Our target is a DUF7344 domain-containing protein from Haloarcula.

Target sequence: MTDTTPTQEAIYGFEIFRHETRIRIVEELSSDDVPVDCATLADELPEEPSISTQSASSQEQALHHLHLPVLDKTDVITYDADALQITMFDPDRLATLIEVTQNLLQSLETGSRSDSPHNSR

Starting antibody Fv, with heavy and light chains each numbered sequentially: VH: EVQLVQSGAEVKKPGASVKVSCKASGYNFKLYNIHWVRQAPGQGLEWIGYINTHSGATTYRRKFQGRVTMTADTSTSTVYMELSSLRSEDTAVYYCARPLTIVSLGSFAYWGQGTLVTVSS VL: DVQVTQSPSSLSASVGDRVTITCRSSQSLLDVQGINALSWYLHKPGKAPQLLIYEASNRLSGVPDRFSGSGSGTDFTLTISSLQPEDFATYYCQQSFGEVSTFGQGTKVEIK

Here is the predicted structure of the unmutated complex.
């Protein structure tokens, strides 16, 4: 199985959460049925496709070449680049990455670790 | 569309317990924490705590530690908040709330309709 | 726990007035990502609270542009540039720095 350390898991979480487009993608996929075409996903991304210099075709190119490959590497999705389809979305994997990332951020805000002398979780 | 639907009003005697439910729909339940907030008559909003709906981990405001228990049932997409050893000061409207996005954990964009809990002899 | 204190506790205003509410935190709300963990809510009797501003200055989609948030660190301000009849309500700031959240005591905005 995967030998991913908690630090490596947090790196995967940051890969998703450091980019607004990737956050939008995973939130959109949480309400979609898979498989979903890359083009369909690009059309579903909110607020930008109707007016800006950024078209649905331009968003589709960014998804295909950049964002979906990154998300695929995290195992949150499976992206079939030949079929231009997202074939799997793993909400349990996403929830785990959210938790690991937030725990690390909390640890950085409050010191080296979440502690009390008698921590019993 | 995101909805949080709470159980109905409760009348309790001092020393009893109350269990309020919050049924979520319109989104992937395990991706977002659920927070609880109350407002006593003539008072401001008071944060109680939250539950991670994926892991079941909880954090409570110190004031409620030892008296409050939050649980989540993923099969029904429902969160429960139980408050024990009730006192007249616990008379309040109790709200469940969900964060705006998976990364805006403390900004509550979606709220239940509220549950009035009255503690009187 | 981080404390937040609002000022004023109440105010009277007329339609069209500019209203300013302050929120002061007992410690900085600026996290390691450079985000201020402060939100503003509107609350009317019999209704659930309504989120207006998140991360100190981001207006929630659908919130009128007369509402604005500003500030960083420990001092934050909600401004209503031209008060409308539907804006008479109680306003709360909320800190969400770390694991524990707290609300300010509220500011009631009343018709003059």
């Amino acid at each position: 199985m995967t030998d991913t350390t908690p630090t490596q898991e947090a790196i995967y979480g940051f890969e998703i959460f450091r980019h607004e487009t990737r956050i939008r993608i995973v939130e959109e996929l949480s309400s979609d049925d898979v498989p979903v075409d890359c083009a369909t996903l690009a059309d579903e991304l909110p607020e930008e496709p109707s007016i800006s210099t950024q078209s649905a075709s331009s968003q589709e190119q960014a998804l295909h070449h950049l964002h979906l490959p990154v998300l695929d590497k995290t195992d949150v999705i499976t992206y079939d680049a030949d079929a231009l389809q997202i074939t799997m979305f793993d909400p349990d994997r996403l929830a785990t990455l959210i938790e690991v990332t937030q725990n690390l951020l909390q640890s950085l805000e409050t010191g080296s670790r979440s502690d009390s002398p008698h921590n019993s979780r | 569309e995101v909805q949080l639907v709470q159980s109905g009003a409760e009348v309790k005697k001092p020393g009893a317990s109350v269990k309020v439910s919050c049924k979520a729909s319109g989104y992937n339940f395990k991706l977002y924490n659920i927070h609880w907030v109350r407002q006593a008559p003539g008072q401001g909003l008071e944060w109680i705590g939250y539950i991670n709906t994926h892991s079941g981990a909880t954090t409570y405001r110190r004031k409620f530690q030892g008296r409050v228990t939050m649980t989540a049932d993923t099969s029904t997409s429902t969160v429960y908040m139980e408050l024990s050893s009730l006192r007249s000061e616990d008379t309040a409207v109790y709200y469940c709330a969900r964060p705006l996005t998976i990364v805006s954990l403390g900004s509550f964009a979606y709220w239940g309709q509220g549950t009035l809990v009255t503690v009187s002899s | 726990d981080v404390q937040v204190t609002q000022s004023p506790s109440s105010l009277s205003a007329s339609v069209g007035d500019r209203v300013t509410i302050t929120c002061r935190s007992s410690q900085s709300l600026l996290d390691v990502q450079g985000i201020n963990a402060l939100s503003w809510y509107l609350h009317k009797p019999g209704k659930a609270p309504q989120l207006l501003i998140y991360e100190a200055s981001n207006r929630l989609s659908g919130v009128p542009d007369r509402f604005s948030g500003s500030g960083s660190g420990t001092d934050f301000t909600l401004t209503i540039s031209s008060l409308q009849p539907e804006d008479f309500a109680t306003y709360y700031c909320q800190q969400s720095f770390g694991e524990v959240s707290t609300f300010g005591q509220g500011t009631k905005v009343e018709i003059k």

Every structure and every change in binding here is a computed prediction, and none has been checked by measurement.

## Step 1: heavy Ser55 and Ile102

Changing heavy Ser55 to Val and heavy Ile102 to Leu is predicted to make the antibody a far weaker binder. At the start, Ser55 in CDR-H2 hydrogen-bonds to target Glu99. Ile102 in CDR-H3 rests against target Phe17, Ile23, Glu27 and Ile98, and its backbone hydrogen-bonds to that glutamate. Valine lacks serine's hydroxyl and leucine branches differently from isoleucine, but the variant cannot be placed reliably on the target, and we cannot separate the edits. The starting antibody remains our working design.

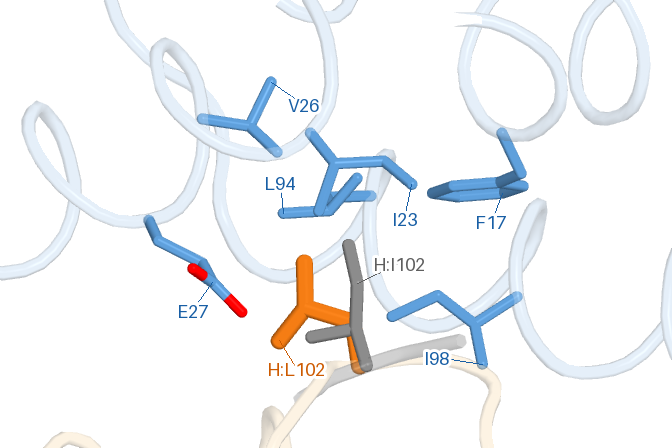
Heavy Ile102 to Leu, with the old side chain gray, the new one orange, and target residues including Phe17, Glu27 and Ile98 blue. Here and below, any dashes link polar atoms that lie close in one sampled model; the text counts only contacts that most of the models share.

## Step 2: heavy Ile102 and Leu105

For predicted binding, heavy Ile102 to Tyr together with heavy Leu105 to His is very harmful. Ile102 occupies a largely nonpolar patch, while its CDR-H3 neighbor Leu105 only grazes target Gln102. Both replacements bring rings with polar atoms, which may fit poorly, though we have no trustworthy model of their contacts. We keep neither.

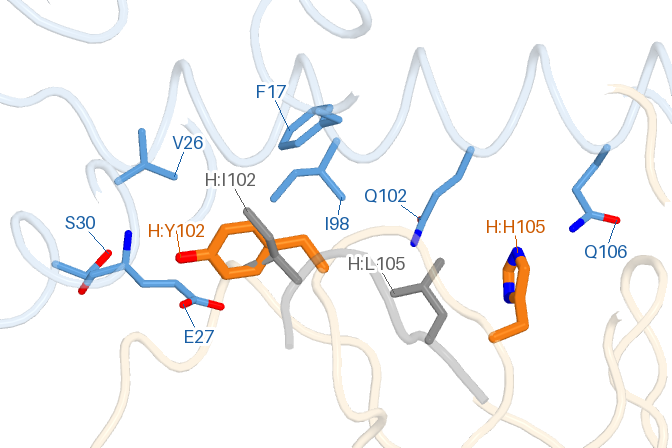
Heavy Ile102 to Tyr and Leu105 to His, with target Phe17, Glu27, Ile98 and Gln102.

## Step 3: light Asp31

With light Asp31 changed to Asn, predicted affinity rises above that of the working design. This CDR-L1 aspartate holds a negative charge close to another, on target Glu109. Asparagine is similar in size but neutral, and hardly contacts the glutamate, so the gain probably comes from relieving repulsion. We carry the edit forward.

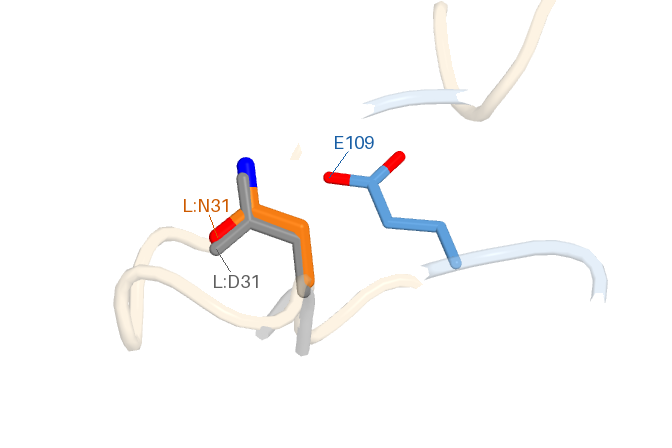
Light Asp31 to Asn beside target Glu109.

## Step 4: heavy Ser55

In this binder, heavy Ser55 to Tyr sharply reduces predicted binding. In the working design's model, the serine only brushes target Glu99. Tyrosine lies against target Glu99 and Thr96 and hydrogen-bonds to the threonine. Elsewhere, heavy Leu105 gains contact with target Gln106, but heavy Val103 loses target Ile23. Perhaps making room for the ring disturbs the wider fit. Serine stays.

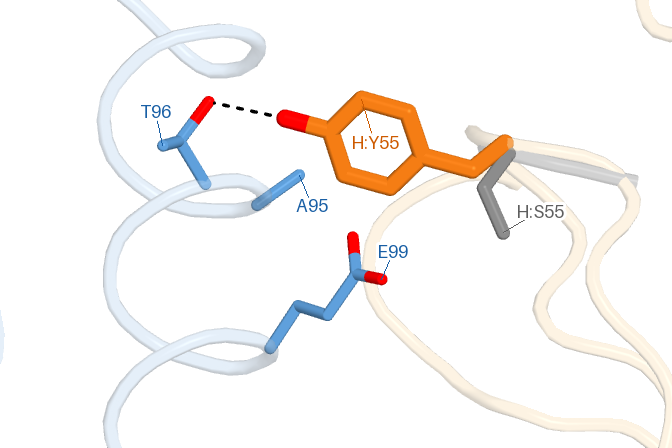
Heavy Ser55 to Tyr, with target Ala95, Thr96 and Glu99.

## Step 5: heavy His54

For heavy His54 to Met, the prediction is a large loss of affinity. This CDR-H2 histidine sits against target Ala95. A flexible methionine may be a poor substitute for its flat ring, but no dependable bound structure emerges to test that idea. We keep histidine.

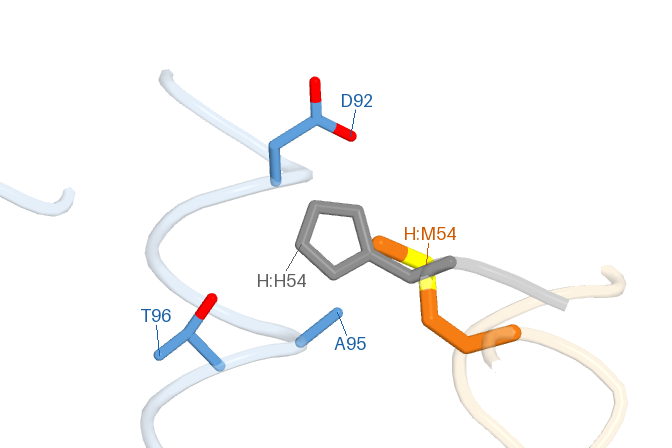
Heavy His54 to Met, with target Asp92, Ala95 and Thr96.

## Step 6: heavy Ile102

Heavy Ile102 to His is expected to leave the antibody much less able to bind. Histidine keeps isoleucine's contacts with target Phe17, Glu27 and Ile98, while the backbone hydrogen bond moves from target Glu27 to target Gln102. New contacts form elsewhere with target Gln106 and Glu109, and heavy Val103 again loses target Ile23. A polar ring in this greasy patch plausibly costs more than those additions return, and we drop the edit.

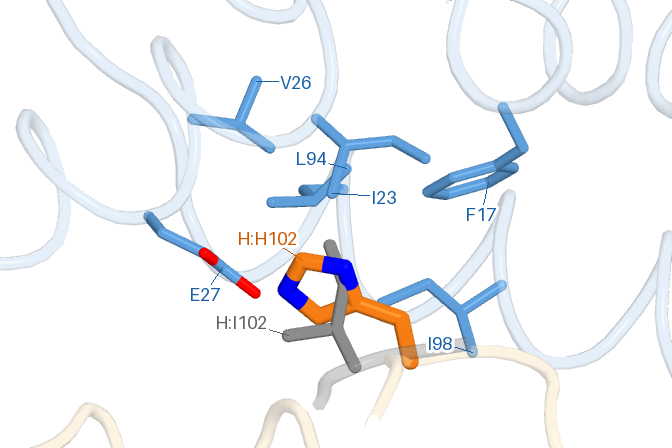
Heavy Ile102 to His among target Phe17, Ile23, Glu27 and Ile98.

## Step 7: heavy Ile34 and light Gln33

For computed binding, heavy Ile34 to Met with light Gln33 to Leu makes little difference. Heavy position 34, in CDR-H1, has no lasting contact with the target either way. In CDR-L1, leucine keeps glutamine's contact with target Leu105 and adds target Phe14, but light Val32 stops packing against target Glu109. The gain and loss may cancel. The working design is unchanged.

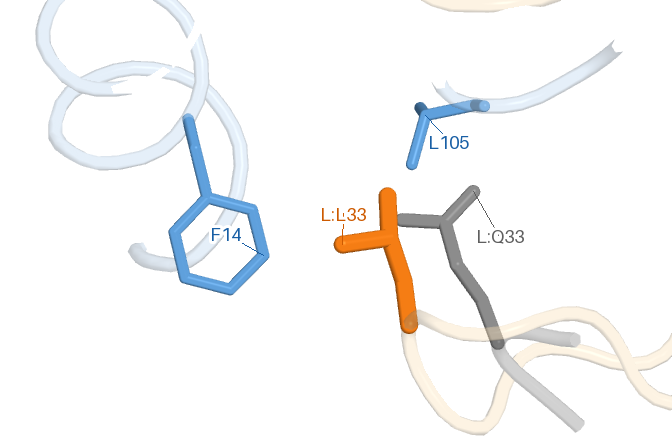
Light Gln33 to Leu, with target Phe14 and Leu105.

## Step 8: light Phe97

With light Phe97 changed to Leu, modelled affinity increases. The phenylalanine in CDR-L3 leans on target Glu109, and leucine touches both that residue and target Arg113. A smaller aliphatic side chain may settle more easily along the carbon stems of these charged residues. Leucine joins the working design.

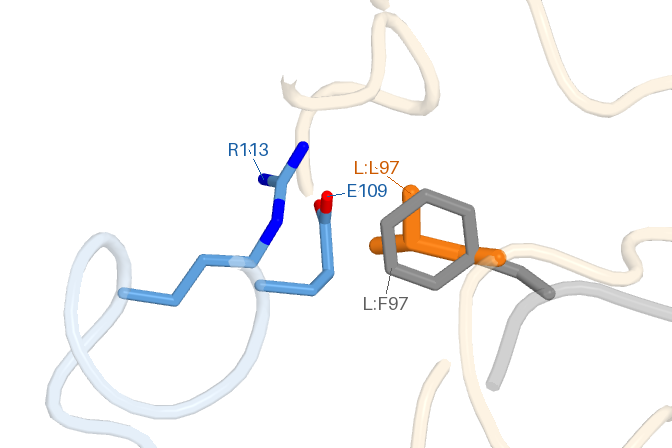
Light Phe97 to Leu, with target Glu109 and Arg113.

## Step 9: heavy Asn52

In this binder, heavy Asn52 to Val leaves predicted binding about where it is. The CDR-H2 asparagine skims target Glu99, whereas valine packs against it. Closer contact need not help, perhaps because a nonpolar group offers nothing to the glutamate's charge. We retain asparagine.

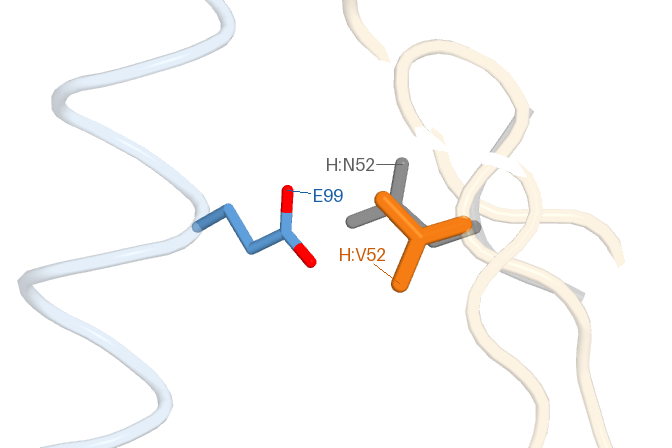
Heavy Asn52 to Val beside target Glu99.

## Step 10: heavy Asn52 and light Val100

Pair heavy Asn52 to Val with light Val100 to His, and the prediction is essentially unchanged affinity. The new valine again meets target Glu99, while light position 100, in CDR-L3, makes no consistent contact before or after. Heavy Tyr50 gains a hydrogen bond to target Gln106, but heavy Tyr32 loses one to target Glu27, and light Leu97 slips off target Glu109. It looks like an even trade, and we adopt neither edit.

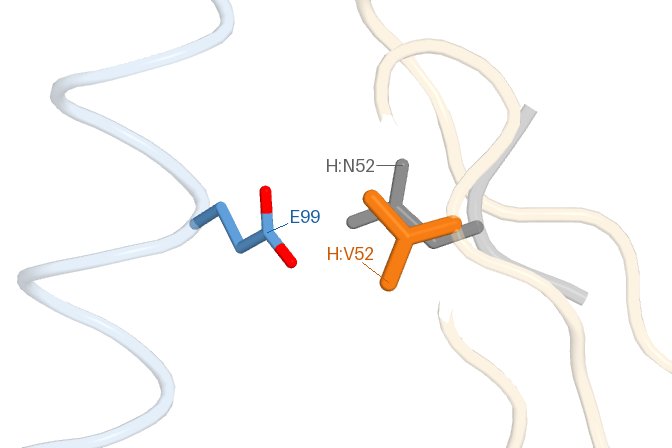
Heavy Asn52 to Val in the paired variant, beside target Glu99.

## Step 11: heavy Val103 and Leu105

Heavy Val103 to Ala with heavy Leu105 to Ile is predicted to make a stronger binder. Alanine, though smaller, still reaches target Phe17 and Ile23. Heavy position 105 exchanges a glancing contact with target Gln102 for one with target Gln106, and heavy Ile102 loses target Ile23. These contacts do not explain the gain, and we cannot credit either edit alone. Both go forward.

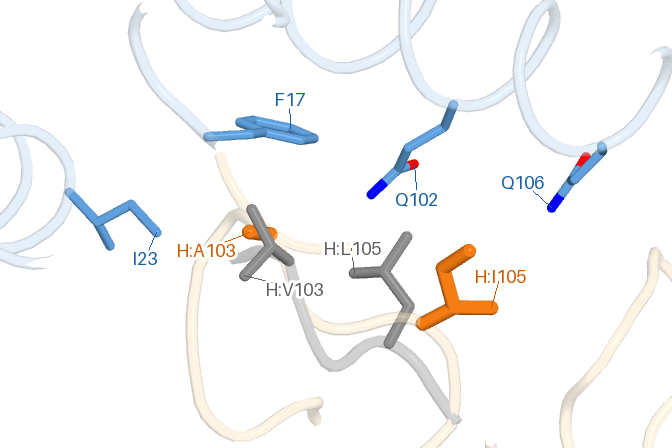
Heavy Val103 to Ala and Leu105 to Ile, with target Phe17, Ile23, Gln102 and Gln106.

## Step 12: heavy Ile102

For predicted binding, heavy Ile102 to Thr is harmful. Isoleucine now packs against target Glu27 and Ile98, with backbone hydrogen bonds to target Glu27 and Gln102. Threonine keeps both packing partners and adds a side-chain bond to Glu27, but loses the bond to Gln102. It branches like isoleucine yet has less nonpolar surface, and its new bond apparently cannot cover the losses. Isoleucine stays.

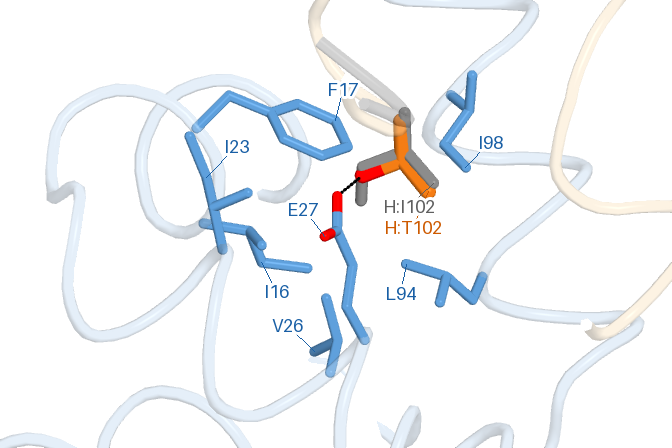
Heavy Ile102 to Thr, with target Phe17, Ile23, Glu27 and Ile98.

## Step 13: light Leu97

With light Leu97 changed to Ile, computed affinity roughly matches the working design's. Both isomers rest on target Glu109, so the exact branching seems unimportant here. Neither packs against target Arg113 in these models, which cautions us against crediting that contact for the earlier gain. We keep leucine.

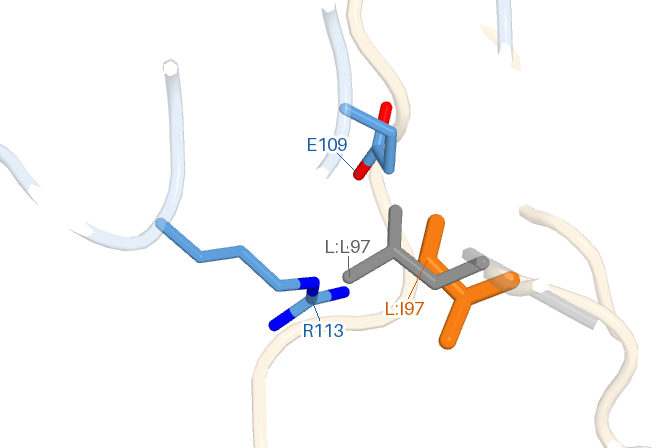
Light Leu97 to Ile, with target Glu109 and Arg113.

## Step 14: heavy Ile102

In this binder, heavy Ile102 to Trp greatly reduces modelled binding. Tryptophan spreads across target Ile16, Phe17, Ile23, Val26, Leu94 and Ile98, but the backbone hydrogen bonds to target Glu27 and Gln102 disappear. Its bulk may push the loop away from those partners, a cost that broader hydrophobic contact seems unable to repay. We set it aside.

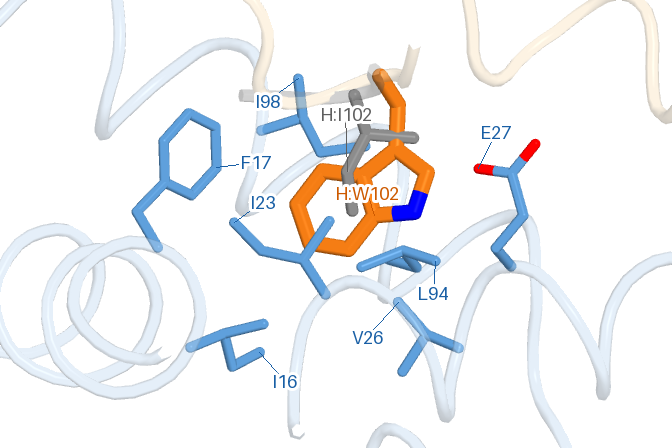
Heavy Ile102 to Trp among target Ile16, Phe17, Ile23, Val26, Leu94 and Ile98.

## Step 15: heavy Tyr32 and Ile102

For heavy Tyr32 to Asn with heavy Ile102 to Tyr, the predicted outcome is a steep fall in affinity. In CDR-H1, Tyr32 hydrogen-bonds to target Glu27, and the shorter asparagine makes no stable contact. The new tyrosine adds target Phe17, Ile23 and Val26 and keeps the backbone bond to target Gln102, but loses the one to Glu27. That glutamate thus loses both partners, a plausible cause, though we cannot divide the blame. Neither edit is kept.

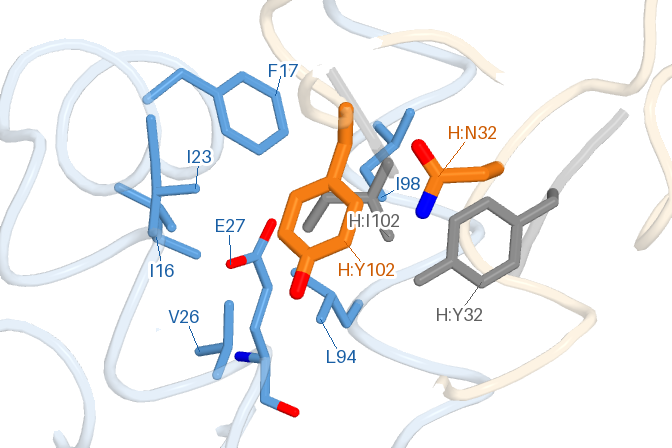
Heavy Ile102 to Tyr and Tyr32 to Asn, with target Phe17, Ile23, Val26, Glu27 and Ile98.

## Step 16: heavy Ile102

Heavy Ile102 to Arg is expected to render the antibody far weaker at binding. A long, charged side chain replaces a compact one beside target Glu27 and Ile98. We might imagine a salt bridge to the glutamate, but no convincing bound arrangement appears. The otherwise nonpolar surroundings probably suit arginine poorly, and the working design stands.

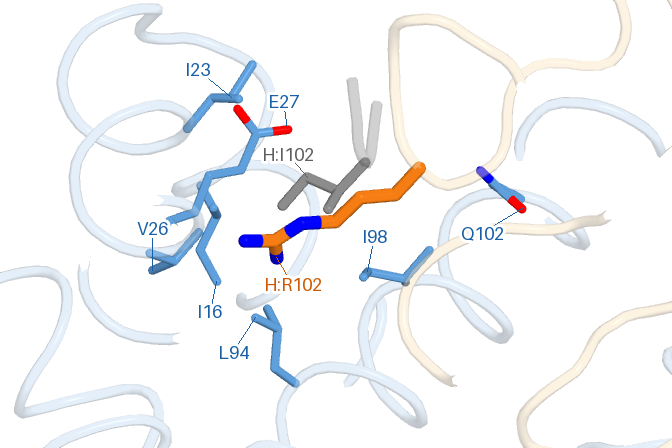
Heavy Ile102 to Arg, overlaid on the working design's pose, with target Ile23, Glu27, Ile98 and Gln102.

## What this target wants

The best design carries light Asp31 to Asn, light Phe97 to Leu, heavy Val103 to Ala and heavy Leu105 to Ile. It is predicted to bind far better than the start, with a confidently modelled interface.

Its sequence: VH: EVQLVQSGAEVKKPGASVKVSCKASGYNFKLYNIHWVRQAPGQGLEWIGYINTHSGATTYRRKFQGRVTMTADTSTSTVYMELSSLRSEDTAVYYCARPLTIASIGSFAYWGQGTLVTVSS VL: DVQVTQSPSSLSASVGDRVTITCRSSQSLLNVQGINALSWYLHKPGKAPQLLIYEASNRLSGVPDRFSGSGSGTDFTLTISSLQPEDFATYYCQQSLGEVSTFGQGTKVEIK

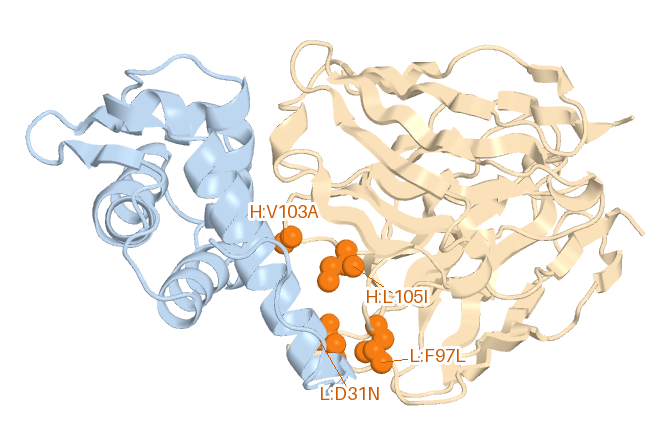
The final complex, with the target pale blue, the binder pale orange and side chains that differ from the start as orange spheres.

The predictions favor a compact, nonpolar CDR-H3 against the target's helices. Heavy position 102 does best with isoleucine, touching target Ile98 while its backbone bonds to target Glu27 and Gln102. Heavy Ala103, favored together with heavy Ile105, is enough to reach target Phe17 and Ile23.

Around that center, heavy Lys30 forms a salt bridge with target Asp92, heavy Leu31 covers target Leu94, Ala95 and Ile98, and heavy Tyr32 and Asn33 hydrogen-bond to target Glu27 and Gln102 respectively, though none of these is tested alone. The predictions favor keeping heavy His54 against target Ala95 and the small, polar heavy Ser55 by target Glu99. On the light chain, which meets the target from Leu105 to Glu109, they prefer neutral asparagine at position 31 and leucine or isoleucine at 97.

They argue against a negative charge near target Glu109, a bulky ring at heavy 55, and aromatic, polar or charged side chains at heavy 102, even when these add contacts.